# Exploring a minibinder against a Treponema Panacea domain

The target is a Panacea domain-containing protein from Treponema.

Target sequence: MNAMTIAKYVINKCTLENCPVSNLQLQKILYYIQVAFLKELKYPCFDDPIEAWKFGPVVRSVYYEYSIFGGIPIERIYENIENCVSEKHKKIIDKVINQKKNLPPWALVSDTHEPGKAWSRTYNSQGSSAEIPMEDMRLYG

Starting binder sequence: SIFAGLTDEQTRIVLERGLQRLREELGFDFAKDFDKESEDRLKVPENVYAALVAEEAAKMRAQ

The predicted pose of the binder on its target:
Amino acid sequence: MNAMTIAKYVINKCTLENCPVSNLQLQKILYYIQVAFLKELKYPCFDDPIEAWKFGPVVRSVYYEYSIFGGIPIERIYENIENCVSEKHKKIIDKVINQKKNLPPWALVSDTHEPGKAWSRTYNSQGSSAEIPMEDMRLYG
Amino acid sequence: SIFAGLTDEQTRIVLERGLQRLREELGFDFAKDFDKESEDRLKVPENVYAALVAEEAAKMRAQ
């Protein structure tokens, strides 16, 4: 699947649940979905690169799509987006959404920035906007 | 909800109007430099942008 499809699935679900996500919350949810797939299924949810930005891991194309919202929650509905995701994959994605929707974006910054985490390894060695290796995401989270 | 009752197109227009007002009133533009830790983004309280967008949304609903 591509990251934009998963982003629309997350936005649609959170909006329908009356808990719409901001762009920064969306990026963290996408990251944790990818980590969950790599750990539980041993393959990625999406092939789009995840980059190490100062505020955390980011999928560049998704971030720019929703940049006009600033910090305002993305209240969008995407009809038929659920048909694009299998029930097996929805189970993992929905679990991640439910775990992360209760955390503000600033509280998640310290988690991804911990020494030894995949973001920290890439950011500290290669700098901003460098791609985080999938193997590091699987191993270090 | 800020965007209640608006179509996706109306929502885009409302966001564009709010951003224009933010730029004109405060000299600020969210669209610049997202991968470089924009200091200007951090200096503008999100509630200011949200308030401007809410005003534009209310105008759109009143039309």

All structures and effects on binding described here are computed predictions, not measurements.

## Variant 1

Q: The starting binder, our first baseline, has no reliably modelled position on the target, so its contacts are unknown. What follows from mutating its Asp35 to Glu (helix 2), Glu37 to Gly (a loop) and Ala50 to Val (helix 3)?

A: The variant comes out behind in the prediction. It also lacks a dependable pose, so contacts cannot explain why.

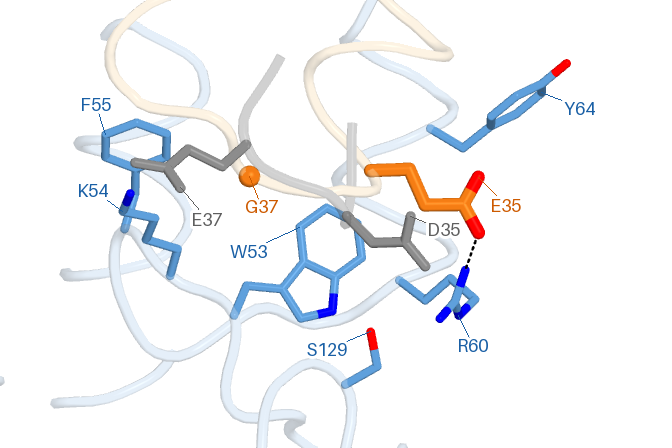
Asp35 to Glu and Glu37 to Gly near target Trp53, Lys54 and Phe55, with old side chains gray, new ones orange and target residues blue. The close-ups each come from a single predicted structure, whose polar contacts are dashed; the text counts only contacts that most of the models share.

## Variant 2

Q: What about binder Ile2 to Lys in the opening loop, with Phe34 to Trp and Asp35 to Trp in helix 2?

A: The prediction puts this set behind. Tryptophans offer broad surfaces for packing, but no convincing pose emerges.

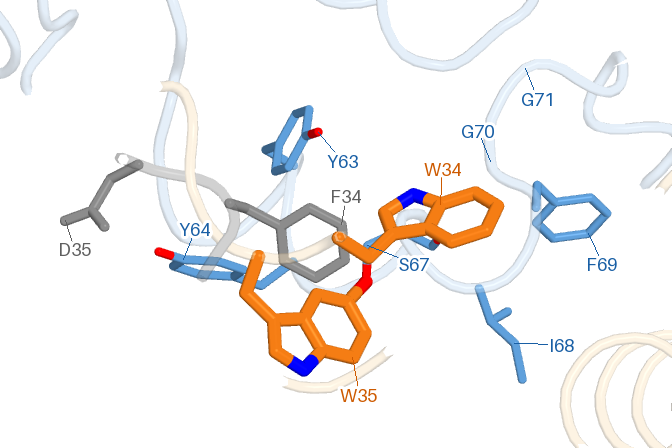
Phe34 to Trp and Asp35 to Trp, overlaid near target Tyr63, Tyr64 and Ser67.

## Variant 3

Q: How does the binder fare with Glu16 to Gln in helix 1, plus Glu46 to Phe and Tyr49 to Lys in helix 3?

A: It comes out behind. Its placement stays uncertain, and no single mutation can be blamed.

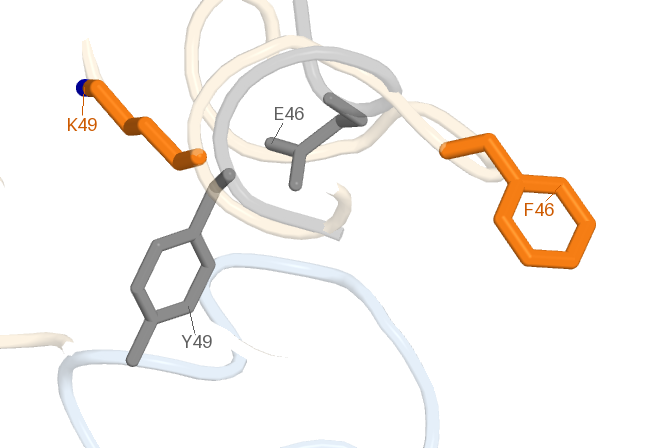
Tyr49 to Lys and Glu46 to Phe in overlay, with no target residue close enough to draw.

## Variant 4

Q: What does binder Leu15 to Phe, in helix 1, do alone?

A: The larger, aromatic residue falls behind in the prediction. There is still no trustworthy pose to suggest a reason.

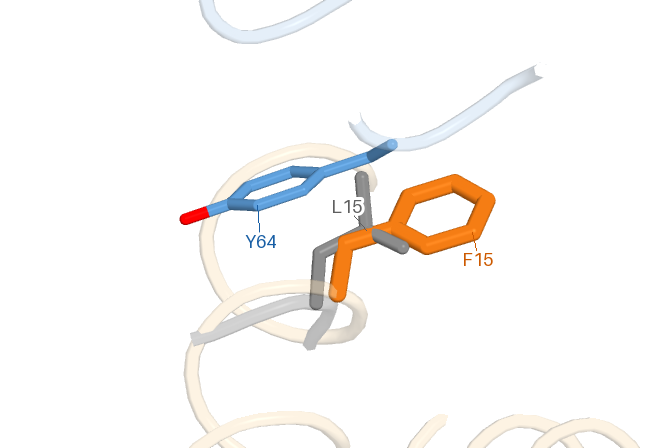
Leu15 to Phe, overlaid near target Tyr64.

## Variant 5

Q: And binder Glu46 to Met, in helix 3?

A: This comes out far ahead in the prediction and becomes the baseline. The binder now has a well-defined pose, with Met46 against target Leu24 and Gly71. A flexible, nonpolar side chain probably suits this patch better than a carboxylate, which is costly to bury.

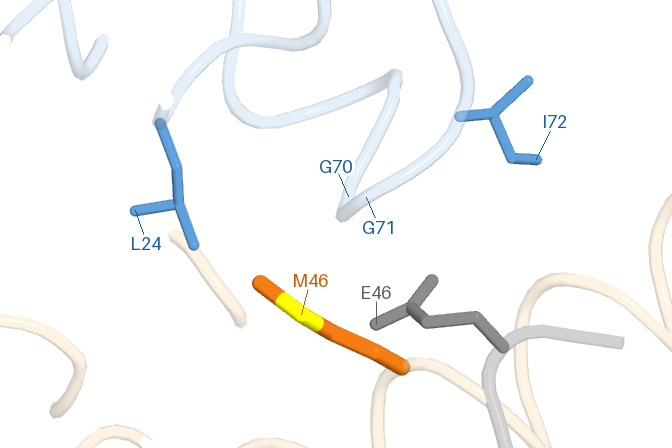
Glu46 to Met beside target Leu24, Gly70, Gly71 and Ile72.

## Variant 6

Q: Binder Phe3 rests on target Ile72, and binder Phe34 on target Leu24, Trp53, Phe55 and Tyr63. What comes of Phe3 to Ile with Phe34 to Gln?

A: The pair comes out behind. Binder Ile3 lies against target Glu75, Gln34 keeps only target Trp53 and Tyr63, and binder Ile2 loses target Ile72. Thinner nonpolar packing at either site could be responsible.

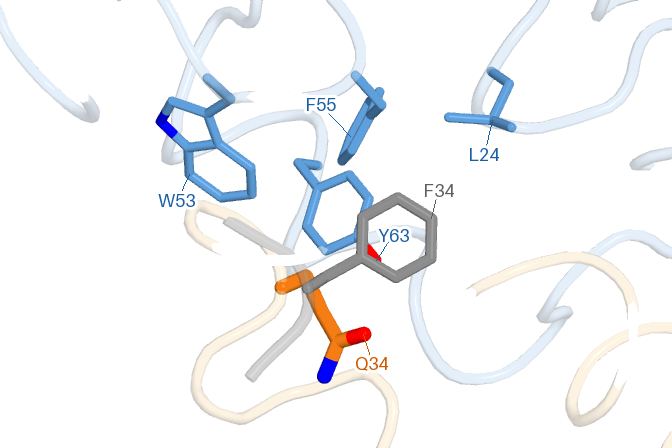
Phe34 to Gln among target Leu24, Trp53, Phe55 and Tyr63.

## Variant 7

Q: Binder Leu19, in helix 1, packs against target Ile68. What is the effect of Leu19 to Ala?

A: Alanine comes out ahead in the prediction and is kept. It only grazes target Ile68, while binder Glu39 gains a salt bridge to target Lys28. A smaller residue that still favors a helix may let the binder settle more comfortably.

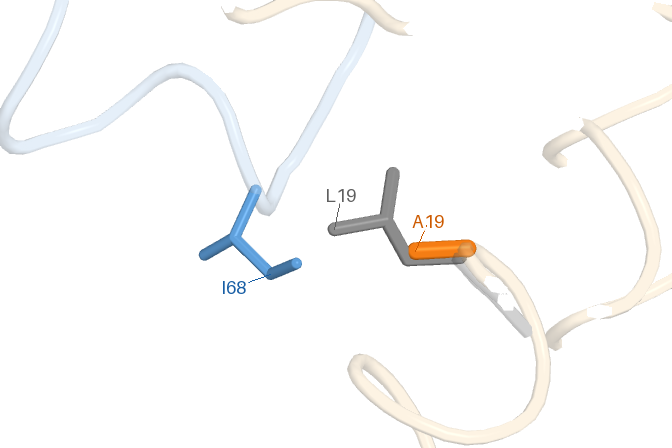
Leu19 to Ala beside target Ile68.

## Variant 8

Q: Binder Leu15 sits on target Ile68 and Phe69, Ala19 brushes target Ile68, and Phe34 meets target Leu24 and the aromatic cluster of Trp53, Phe55 and Tyr63. What about Leu15 to Phe, Ala19 to Gly and Phe34 to Gln together?

A: The prediction places them far behind, and the defined pose disappears. Crowding at position 15, a looser helix and the missing ring at 34 are all possible causes.

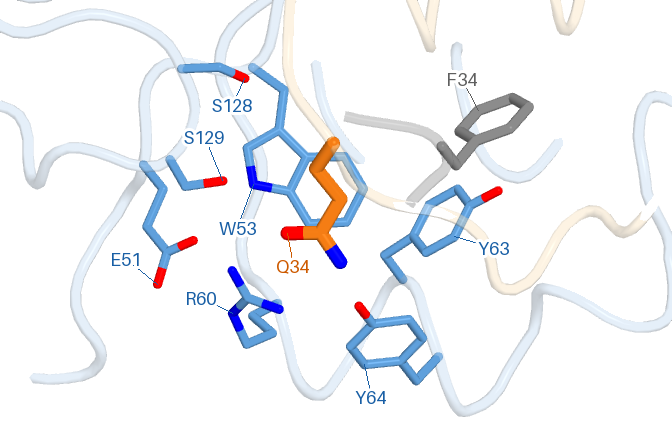
Phe34 to Gln, laid onto the baseline pose near target Trp53, Tyr63 and Tyr64.

## Variant 9

Q: Binder Arg12, in helix 1, has no lasting target contact, and Ala50 just reaches target Ile72. How do Arg12 to Gln and Ala50 to Glu fare?

A: They come out ahead, and both join the baseline. Gln12 hydrogen-bonds to target Arg76, which an arginine might repel, while Glu50 still only skims target Ile72. Binder Asp35 and Glu37 gain hydrogen bonds with target Lys54, although the Glu39 salt bridge and some packing by binder Phe34 and Met46 are lost. Neither mutation can take sole credit.

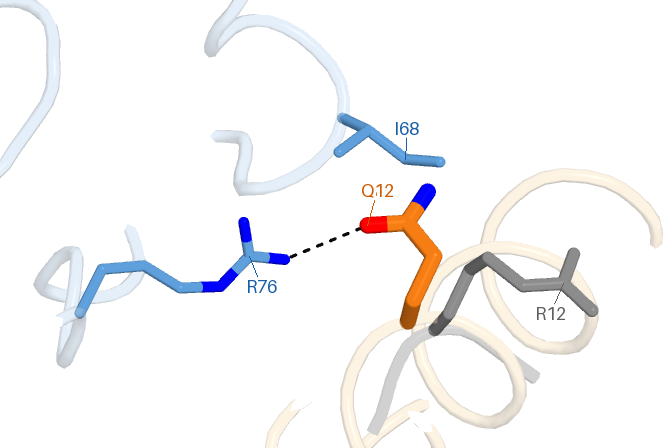
Arg12 to Gln near target Ile68 and Arg76.

## Variant 10

Q: Binder Thr11, in helix 1, makes no consistent contact with the target. What happens with Thr11 to Ile?

A: It comes out level in the prediction and is not kept. Ile11 grazes target Phe69, Glu75 and Arg76, probably too lightly to matter.

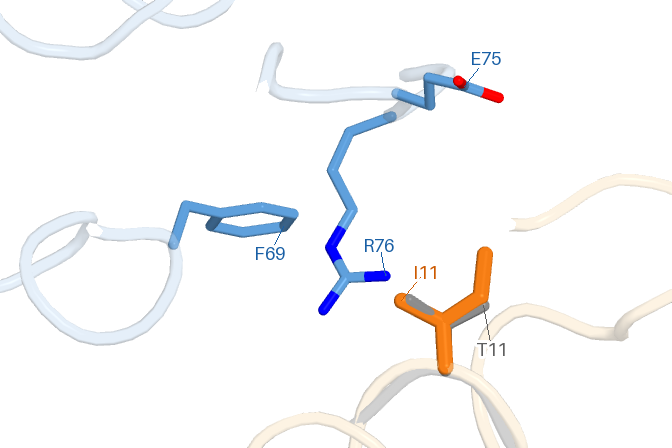
Thr11 to Ile near target Phe69, Glu75 and Arg76.

## Variant 11

Q: Binder Lys36, in helix 2, lightly touches target Lys54. Where does Lys36 to Trp land?

A: Far behind in the prediction. Trp36 packs against target Phe55 and Tyr63, but binder Phe30, Phe34 and Asp35 lose their packing with target Ser67, Phe55 and Trp53, respectively. The bulky ring seems to displace its neighbors from a site they already fill.

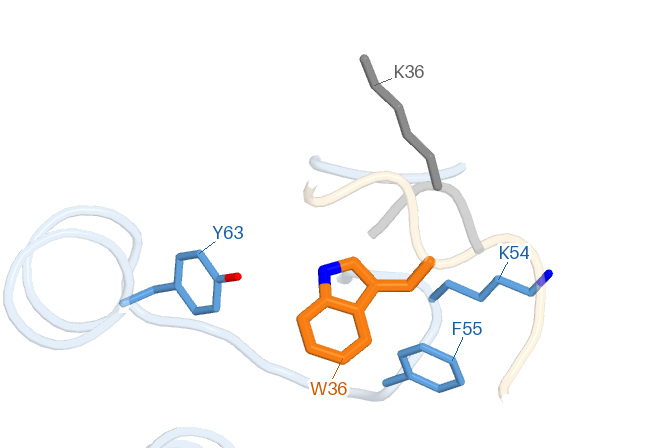
Lys36 to Trp beside target Lys54, Phe55 and Tyr63.

## Variant 12

Q: Binder Ser1 hydrogen-bonds to target Glu75, and binder Phe34 lies against target Phe55 and Tyr63. What follows from Ser1 to Gly with Phe34 to Arg?

A: This pair comes out far behind, without a reliable pose. Removing a hydroxyl and bringing charge into a nonpolar site could each contribute.

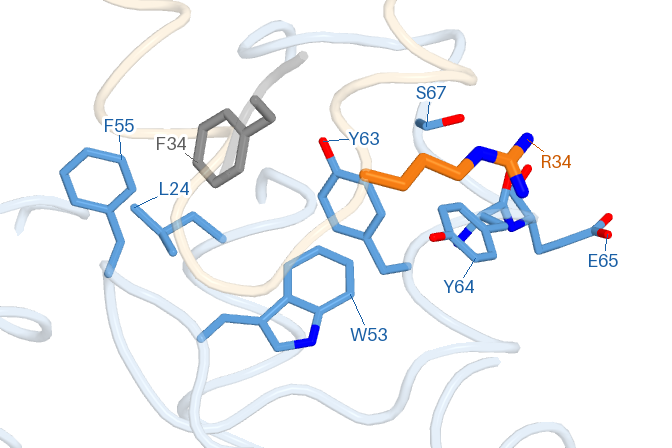
Phe34 to Arg, laid onto the baseline pose near target Trp53, Phe55 and Tyr63.

## Variant 13

Q: Binder Glu16 packs against target Ile68, Ala19 brushes it, and Ala31 skims target Tyr63, Tyr64 and Ser67. What do Glu16 to Ala, Ala19 to Gly and Ala31 to Gly do?

A: The trimmed binder falls behind in the prediction. Its hold on target Ile68 fades, and Gly31 no longer reaches target Tyr63. Binder Asp35 rearranges its hydrogen bonds, Glu37 loses its bond to target Lys54, and Glu39 leaves target Trp106. The glycines may also destabilize their helices.

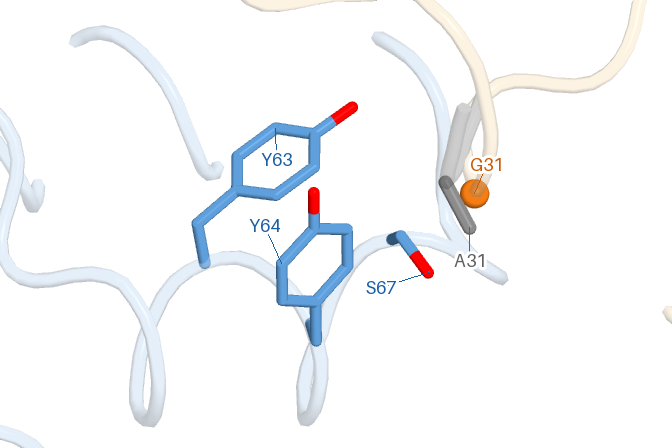
Ala31 to Gly near target Tyr63, Tyr64 and Ser67.

## Variant 14

Q: Binder Thr11 and Pro45 lack steady target contacts, while Glu37 hydrogen-bonds through its backbone to target Lys54. How about Thr11 to Ile, Glu37 to Ala and Pro45 to Ala?

A: The combination comes out ahead and becomes the baseline. Ile11 grazes target Phe69 and Glu75, Ala37 keeps the backbone bond, and Ala45 stays clear of the target. Binder Phe34, Lys43 and Met46 gain packing with target Trp53, Trp106 and Gly71, respectively. Since Ile11 alone made no difference, the alanines probably contribute, perhaps by adjusting how helix 3 sits.

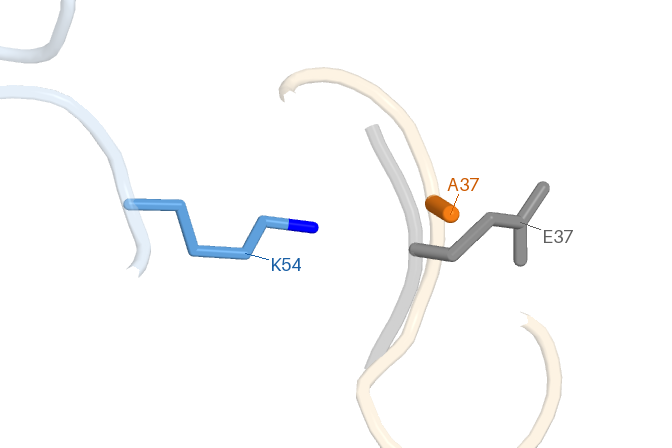
Glu37 to Ala beside target Lys54.

## Variant 15

Q: Binder Phe34 now contacts target Trp53, Phe55 and Tyr63, and Ala37 has its backbone bond to target Lys54. What comes of Phe34 to Ala with Ala37 to Glu?

A: The prediction puts them behind. Ala34 retains only target Tyr63, and Glu37 merely brushes target Lys54. Binder Gln12 and Asp35 each lose a hydrogen bond, and Ala31 loses its packing on target Tyr64. Removing the ring plausibly loosens the interface, though the glutamate may share the blame.

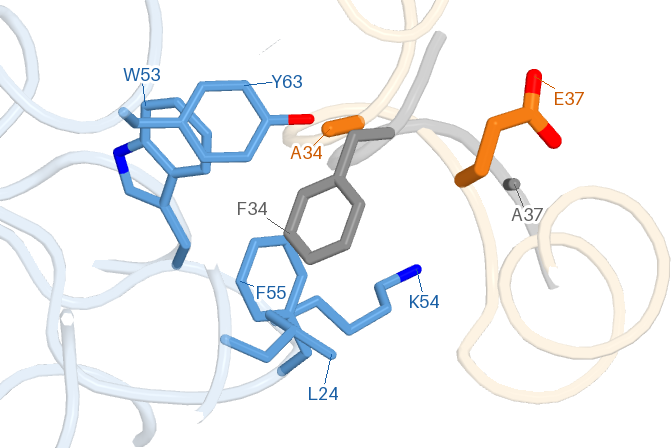
Phe34 to Ala and Ala37 to Glu near target Trp53, Lys54, Phe55 and Tyr63.

## Variant 16

Q: Next to binder Phe34 in the aromatic cluster, Asp35 packs on target Trp53 and hydrogen-bonds to target Ser128 and the Lys54 backbone. Binder Glu39 lies across target Phe55 and Trp106. What about Phe34 to His, Asp35 to Val and Glu39 to Gly?

A: The variant comes out far behind, with no settled pose. Histidine is more polar than phenylalanine, valine cannot make side-chain hydrogen bonds, and glycine has no side chain to pack, so several supports probably weaken at once.

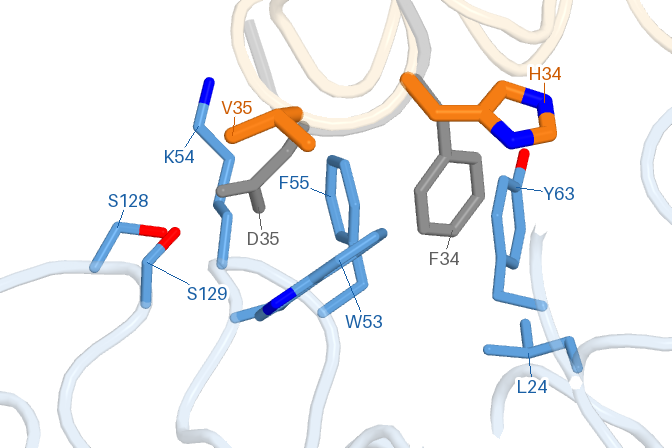
Phe34 to His and Asp35 to Val, laid onto the baseline pose near target Trp53, Lys54, Phe55 and Ser128.

## Variant 17

Q: Binder Ala31, in helix 2, rests against target Tyr64. What does Ala31 to Thr do?

A: The prediction calls it about even, so alanine stays. Thr31 keeps that packing and adds a hydrogen bond to target Ser67, a gain perhaps offset by threonine's poorer fit in helices.

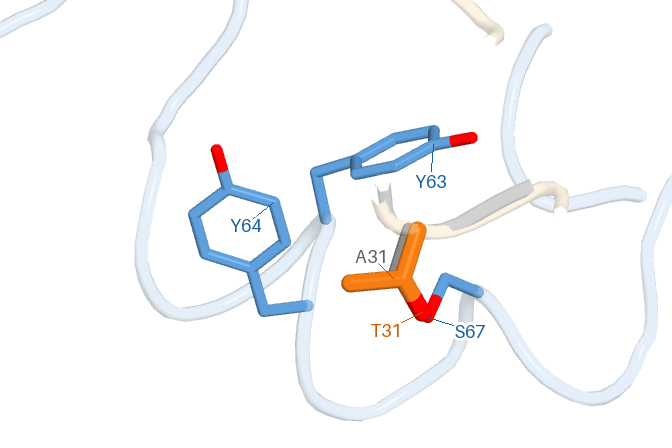
Ala31 to Thr near target Tyr63, Tyr64 and Ser67.

## Variant 18

Q: Binder Met46 packs against target Gly71. How does Met46 to Phe compare?

A: It comes out level, and methionine remains. Phe46 covers target Gly70 and Gly71, and binder Asp8 gains a salt bridge to target Arg76, while binder Ala31 loses its packing on target Tyr64. This glycine-lined patch apparently accepts either nonpolar shape.

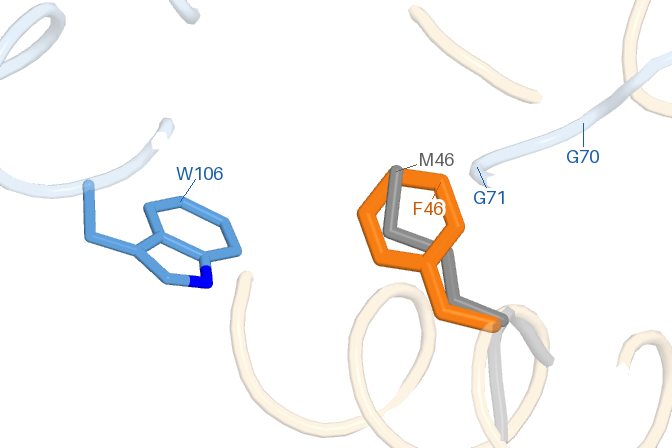
Met46 to Phe near target Gly70, Gly71 and Trp106.

## What the predictions favor

The best design is variant 14, which comes out far ahead of the start with a confidently predicted interface. It carries Thr11 to Ile, Arg12 to Gln, Leu19 to Ala, Glu37 to Ala, Pro45 to Ala, Glu46 to Met and Ala50 to Glu.

Final binder sequence: SIFAGLTDEQIQIVLERGAQRLREELGFDFAKDFDKASEDRLKVAMNVYEALVAEEAAKMRAQ

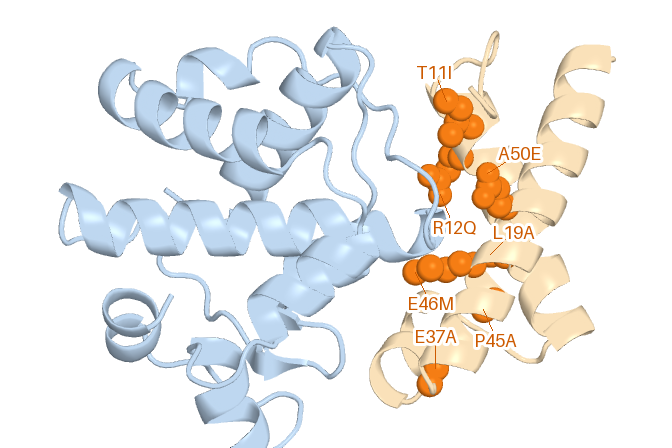
The final complex, with the target pale blue, the binder pale orange and the mutated side chains as orange spheres.

The predictions favor nonpolar cover for the target's stretch from Ile68 to Ile72. The clearest lesson is binder position 46, where methionine far outperforms glutamate and phenylalanine can stand in for methionine. Binder Ile2, Phe3, Leu15, Tyr49 and Val53 complete this cover, with small alanine preferred to leucine at position 19.

The target's Trp53, Phe55 and Tyr63 appear to want phenylalanine at binder position 34. Every variant replacing it falls behind, though always alongside other mutations. Nearby, binder Glu39, Leu42 and Lys43 lay their long side chains against target Trp106, while Phe30 and Ala31 meet target Ser67 and Tyr64, respectively.

Polar groups complete the modelled interface: binder Ser1 bonds to target Glu75, Gln12 to target Arg76, Asp35 to target Ser128, and both Asp35 and the Ala37 backbone to target Lys54. The predictions argue against an acidic residue at 46 and a tryptophan at 36, and less firmly against phenylalanine at 15 or glycines within the helices.